Biochemist: The target is an SsgA family sporulation/cell division regulator from Micrococcales.

Target sequence: MNQDTYDVTTVIHAHLILSDSTTTDVAIELGYRASDPFAIHAEFVCGDSTTTWLLARDLFDQGLVSDQDSAAGDGDVHIWRDEDLDYLLLSLTGALGTALLAAPAEPLERFMDETHVRVPVGMESDRFDSALDAFVASILTT

Starting binder: SPRRRVTARREGNEITVDLEDGDDVETFIFDLDGEDGEIEEDLSVEDWFLIMLAAAAAANELNQ

Structure prediction before any mutation:
Amino acid sequence: MNQDTYDVTTVIHAHLILSDSTTTDVAIELGYRASDPFAIHAEFVCGDSTTTWLLARDLFDQGLVSDQDSAAGDGDVHIWRDEDLDYLLLSLTGALGTALLAAPAEPLERFMDETHVRVPVGMESDRFDSALDAFVASILTT
Amino acid sequence: SPRRRVTARREGNEITVDLEDGDDVETFIFDLDGEDGEIEEDLSVEDWFLIMLAAAAAANELNQ
Repeated sequence: MNQDTYDVTTVIHAHLILSDSTTTDVAIELGYRASDPFAIHAEFVCGDSTTTWLLARDLFDQGLVSDQDSAAGDGDVHIWRDEDLDYLLLSLTGALGTALLAAPAEPLERFMDETHVRVPVGMESDRFDSALDAFVASILTT
Repeated sequence: SPRRRVTARREGNEITVDLEDGDDVETFIFDLDGEDGEIEEDLSVEDWFLIMLAAAAAANELNQ
């Protein structure tokens, strides 16, 4: 994550749990900006390779308060919290197979709290609408 | 060190995944309806996992 424009950033050190009981380290570089208030930018770094997801902020908020039976998400991606170990679990199930990622919940919860300070839950659309209204007003007064 | 970038795109039921290593690109093509089995055997676990992530993002439109 370089100097591009995020209001809040963090790095989460997670573990990929493989079906053969092997784990490998995954870093998740998270970013949030108030100008895109519904989304979390997540860059997954594993070995020398990386890929980027753009995820709904609400997916993480719901995952942090869900157990496995009520996991957040739909389709191929599900997220829930294991309170005994205080981990957030992310499962992938798709055409290519299955994977389970485990991340410490506390640093993620702190990151989410910082995003809520910047744009409270429920205020995301008001941010967009207010900015648009101001822009339109400025055009009409010329 | 520069990271190798894994990106994916979806066209209908077909997912195309590119693994970029400088000027070198490896391309993997998957069918959302078909049986998996077209993955090259010499991929590292790390690359495999990121290919799965990129494909899932494309299949679920996470990287719009």

Structural biologist: All the structures and binding effects here come from computation, not measurement.

Biochemist: What does R4Y + N63E do to the binder?

Structural biologist: It is expected to hurt badly, leaving no reliable pose. In the starting design, binder R4 pairs its backbone with target D48 and T50 and hydrogen-bonds to S49. Binder N63 hydrogen-bonds to the backbone of target T52 and L54. Both edits make the binder more negative against an acidic target, which may matter.

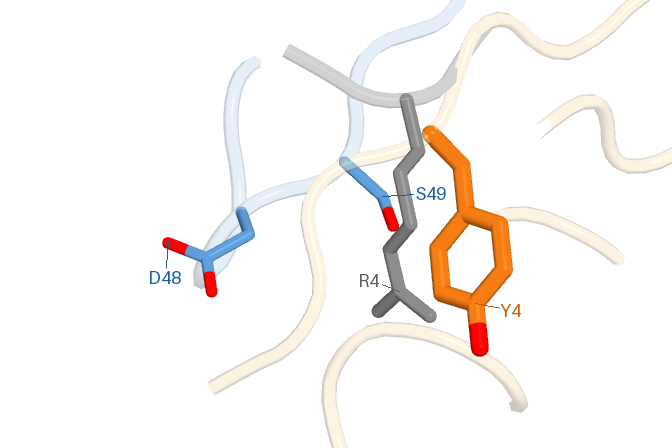
R4Y is laid onto the earlier pose near target D48 and S49, with the old side chain gray, the new one orange and target residues blue. Here and below, any dashes link polar atoms that lie close in one sampled model; the text counts only contacts that most of the models share.

Biochemist: And R3E + E46R + L50V + L53R?

Structural biologist: That variant is a far poorer predicted binder, with no convincing placement. Binder R3 forms salt bridges with target E29 and E43, which glutamate would repel. Binder L53 nestles against target F44, T51, W53 and L92, a largely hydrophobic patch ill suited to arginine. Either could explain it, but four edits cannot be untangled.

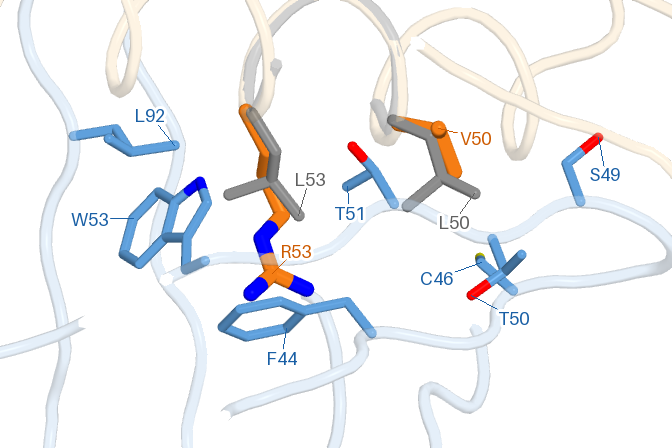
L53R and L50V are laid onto the earlier pose beside target F44, C46, T51, W53 and L92.

Biochemist: How about E46R + I51E?

Structural biologist: The pair is expected to hurt greatly, and the complex becomes uncertain. Binder E46 rests against target C46 and G47, where a longer side chain may fit poorly. Binder I51 only grazes target L96, so its interface contacts explain little.

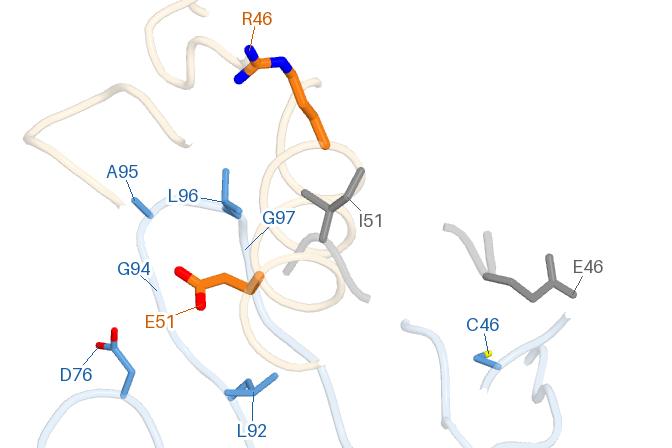
E46R and I51E are laid onto the earlier pose, with target C46, A95 and L96 among the residues drawn.

Biochemist: What happens with D47I + F49W?

Structural biologist: It is expected to be a much weaker binder, without a dependable pose. Isoleucine cannot make the hydrogen bond from binder D47 to target S49. Binder F49 sits against target L16, V26 and A99, where tryptophan may be too bulky.

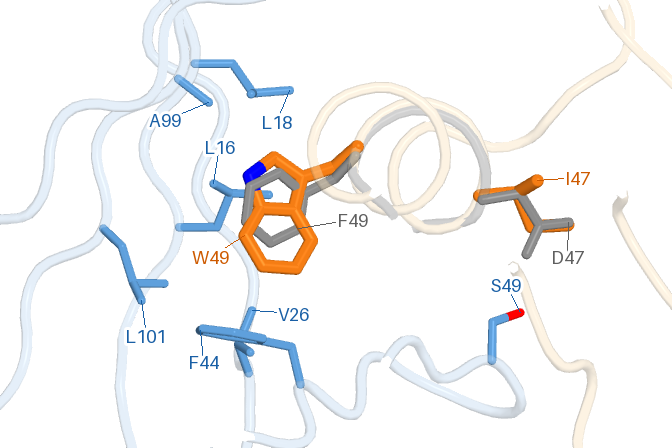
F49W and D47I are shown with target L16, V26, S49 and A99.

Biochemist: What about R4K + G37A + W48Y + M52L?

Structural biologist: This set is expected to hurt. Binder K4 keeps the backbone pairing but loses the hydrogen bond to target S49, and position 37 has no steady contact either way. Binder Y48 lets go of target L96, while L52 keeps L96 but loses G97 and T98. Binder F49 also shifts from target V26 and A99 toward L18, T22 and T24. The rearranged packing may be responsible, though no single edit can be blamed.

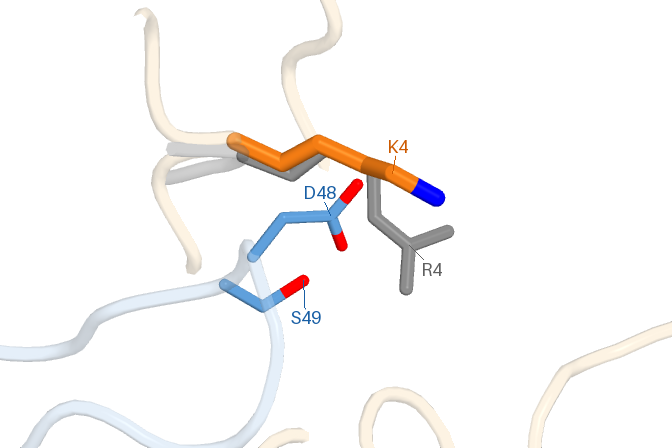
R4K is shown beside target D48 and S49.

Biochemist: And R4K + L50V?

Structural biologist: This is a better predicted binder and becomes the best design so far. Binder K4 retains the backbone pairing and now leans on target D48 as well as S49. At binder position 50, valine touches target S49, T50 and T51, where leucine touched C46, S49 and T50. Binder F49 picks up target C46, and binder N60 bonds to the backbone of target D76. The smaller side chain may let the helix settle closer. Both edits also appear in poorer variants, so their company matters.

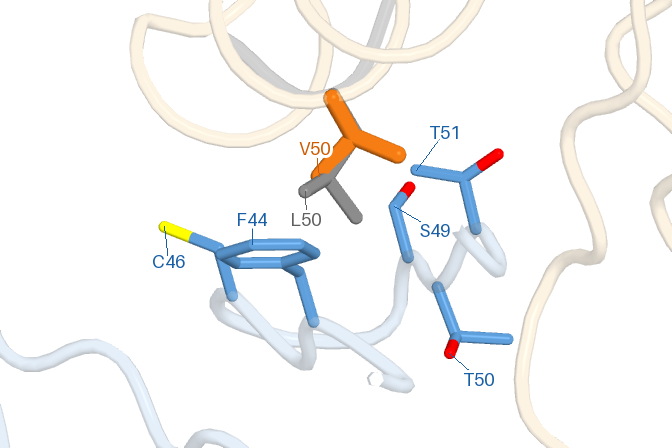
L50V is shown with target F44, C46, S49, T50 and T51.

Biochemist: Building on that, what does F30Y + L53S + A54L + L62V do?

Structural biologist: It is expected to hurt severely, and no trustworthy pose emerges. Serine at binder position 53 would leave the patch around target F44, W53 and L92 mostly unfilled, while leucine at 54 adds bulk near target T51. Binder F30, against target L96, and binder L62, against target W53 and L55, change too, so several hydrophobic contacts are at risk.

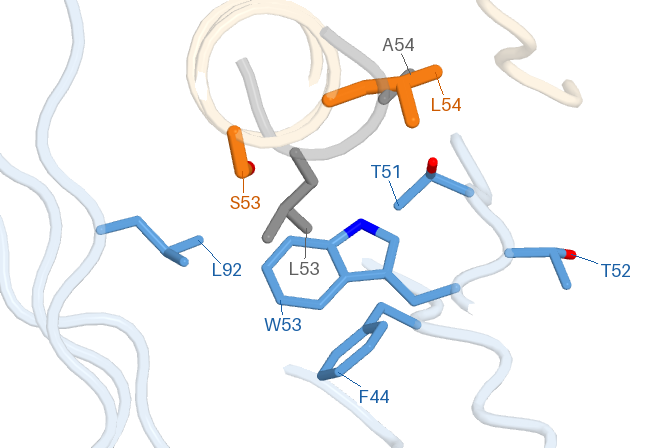
L53S and A54L are shown with target F44, T51, W53 and L92.

Biochemist: How does L53I + N60H fare?

Structural biologist: Predicted binding is about the same, so the edits are not kept. Binder I53 covers the same target F44, T51, W53 and L92, though without the backbone hydrogen bond to W53. Binder H60 trades hydrogen bonds with target D76 for contact with V77, and binder N63 loses its bonds to target T52 and L54. Those polar contacts seem dispensable here.

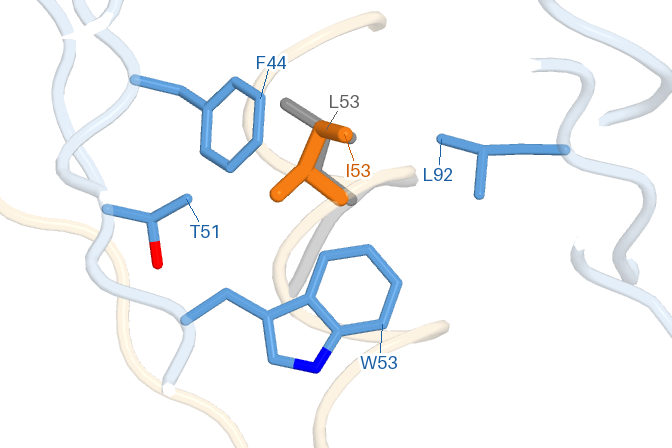
L53I is shown with target F44, T51, W53 and L92.

Biochemist: And F30Y + L53Y?

Structural biologist: The result is a far poorer predicted binder that finds no clear pose. Tyrosine at binder position 53 brings a large ring and a hydroxyl to the patch at target F44 and W53, which may accept only something leucine-sized. F30Y also adds a hydroxyl near target L96 and could share the blame.

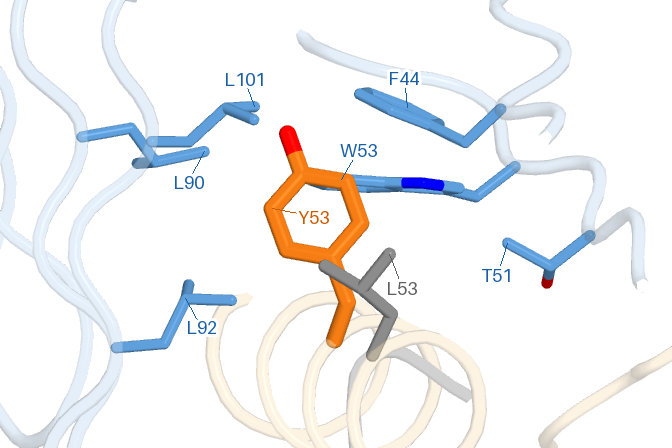
L53Y is shown with target F44, W53, L90, L92 and L101.

Biochemist: What of R3W + D36Y + V50R + L62I?

Structural biologist: It is expected to be a much weaker binder, with its position unresolved. Tryptophan cannot preserve binder R3's salt bridge to target E29. Arginine at binder position 50 may be too long for valine's seat against target S49, T50 and T51. L62I reshapes a contact with target W53 and L55, while binder D36 has no steady contact to lose.

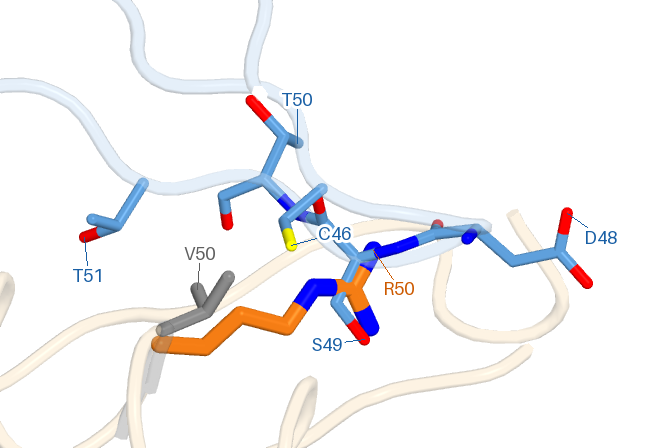
V50R is laid onto the earlier pose beside target C46, S49, T50 and T51.

Biochemist: What does K4D + E46D do?

Structural biologist: It is expected to hurt a great deal, with no credible pose. Aspartate at binder position 4 would sit beside target D48, replacing a complementary charge with a repelling one. E46D keeps its charge but shortens the side chain lying on target C46 and G47. Repulsion is a plausible cause, though it is not isolated.

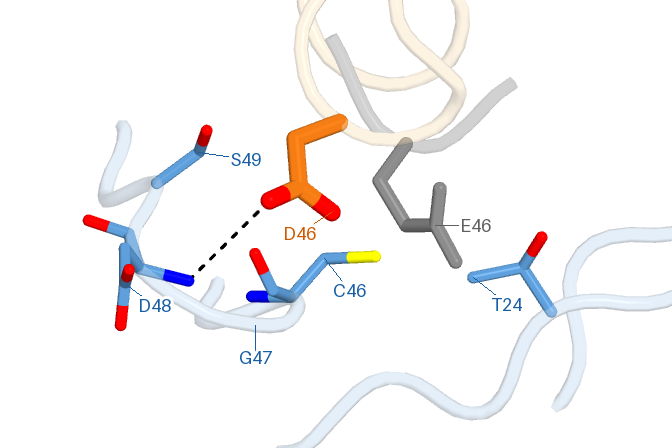
E46D is shown with target T24, C46, G47, D48 and S49.

Biochemist: And E26Q + D42P + W48Y + F49I?

Structural biologist: These edits are expected to help, and all four join the best design so far. Binder positions 26 and 42 have no steady target contact before or after, and position 48 only brushes the target. Binder I49 keeps target L16 and C46, exchanging phenylalanine's V26, A99 and L101 for L18 and T24. Binder F30 and L32 gain target A95, and binder D36 gains L96, although binder V45 and M52 lose some contacts. A compact side chain at 49 may allow a better overall fit, but removing two negative charges could also contribute.

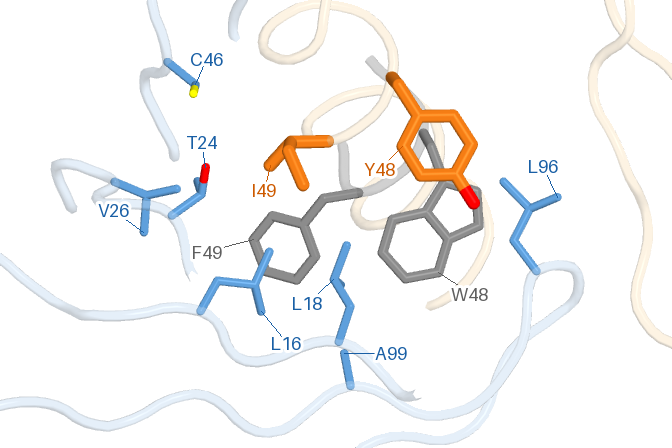
F49I and W48Y are shown with target L16, L18, T24, C46 and L96.

Biochemist: From there, what about E38V + I51F?

Structural biologist: That is a poorer predicted binder. Binder E38 and I51 only skim target L96, and neither replacement makes steady contact. Binder F30 loses target A95, D36 loses L96, and G37 loses a backbone hydrogen bond with A95. The edits probably act indirectly, by disturbing the binder loop that meets this target loop.

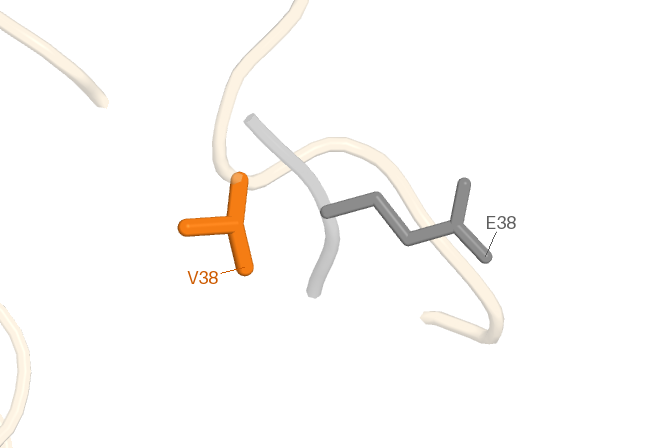
E38V is shown with the old binder laid onto the new pose and no target residue near enough to draw.

Biochemist: How about E40D + A55S?

Structural biologist: No real change in binding is expected, and the best design so far stays. Binder position 40 has no steady contact with either acid. Serine at binder position 55 lightly touches target A95, as alanine does, and also L96. Such peripheral sites seem to tolerate modest edits.

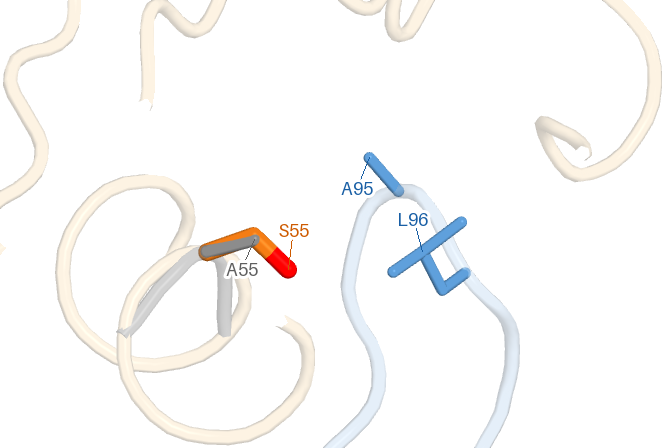
A55S is shown near target A95 and L96.

Biochemist: And G37A + A55S?

Structural biologist: Predicted binding stays roughly level, so neither edit is carried forward. Binder A37 keeps glycine's backbone hydrogen bond with target A95, and binder S55 just grazes the same residue. A bond between backbones can survive a side-chain edit if the loop holds its shape.

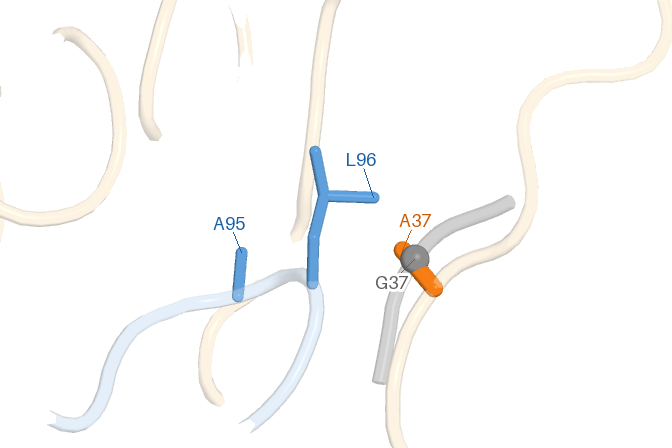
G37A is shown near target A95 and L96.

Biochemist: What happens with E38D + I51E + L53Q + N63H?

Structural biologist: It is expected to be a far weaker binder, and it adopts a different pose. Binder Q53 loses target F44, lying along T51, T52 and W53 and bonding to the T52 backbone. Binder E51 bonds to the backbone of target A95, binder H63 bonds to target D58, and binder D38 has no steady contact. The new hydrogen bonds apparently do not make up for the lost hydrophobic fit.

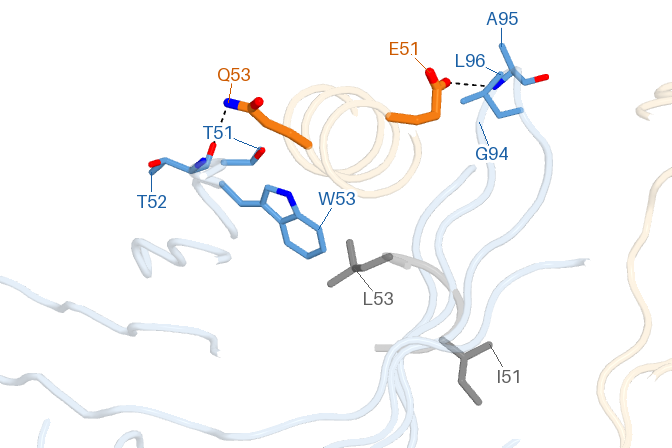
L53Q and I51E are shown, with the old binder laid onto the new pose, near target T52, W53, A95 and L96.

Biochemist: And K4R + Y48L + V50L + E61K?

Structural biologist: The combination is expected to hurt sharply, leaving the pose in doubt. It undoes the earlier pair of edits, at binder K4 beside target D48 and at binder V50 against target C46 and S49 through T51. Binder Y48 scarcely reaches target L96, and E61 has no steady contact. Leucine may crowd the adjusted interface, but the starting design accommodates both R4 and L50, so the contacts do not explain so large a drop.

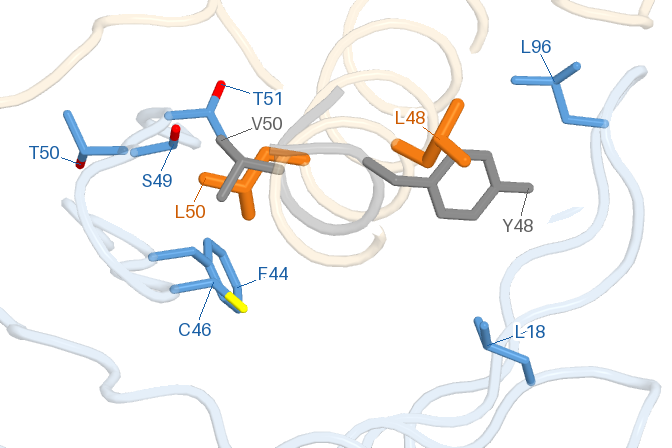
V50L and Y48L are shown with target C46, S49, T50, T51 and L96.

Biochemist: Which design is best overall?

Structural biologist: The one carrying R4K + E26Q + D42P + W48Y + F49I + L50V. It is a far better predicted binder than the start, with a confidently modelled interface.

Final binder: SPRKRVTARREGNEITVDLEDGDDVQTFIFDLDGEDGEIEEPLSVEDYIVIMLAAAAAANELNQ

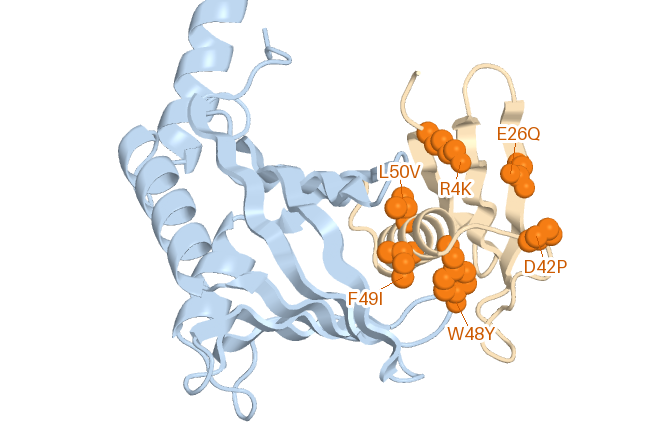
The whole final complex is shown with the target pale blue, the binder pale orange and side chains that differ from the start as orange spheres.

Biochemist: So what does this target want from a binder?

Structural biologist: The predictions favor a strand that pairs with the target's edge and a helix that presents compact hydrophobic side chains. Binder K4 and V6 make the backbone bonds with target D48, T50 and T51, and a positive charge at 4 appears to suit D48.

On the helix, they favor isoleucine at 49 against target L16, L18, T24 and C46, valine at 50 against S49 through T51, and leucine or isoleucine at 53 against F44 and W53. The best design also retains binder E46 on target C46 and G47, D47 bonded to target S49, and L62 on target W53 and L55. Binder F30 and the loop from L32 to I39 hold target A95 and L96.

The predictions argue against charged, polar or aromatic residues at binder position 53, tryptophan at 49, arginine at 50, an acid at 4, and edits that dislodge that loop. Every variant replacing binder R3, E46 or I51 also fares worse. Since the edits all come in groups, these are leanings of the predictions and not rules for single residues.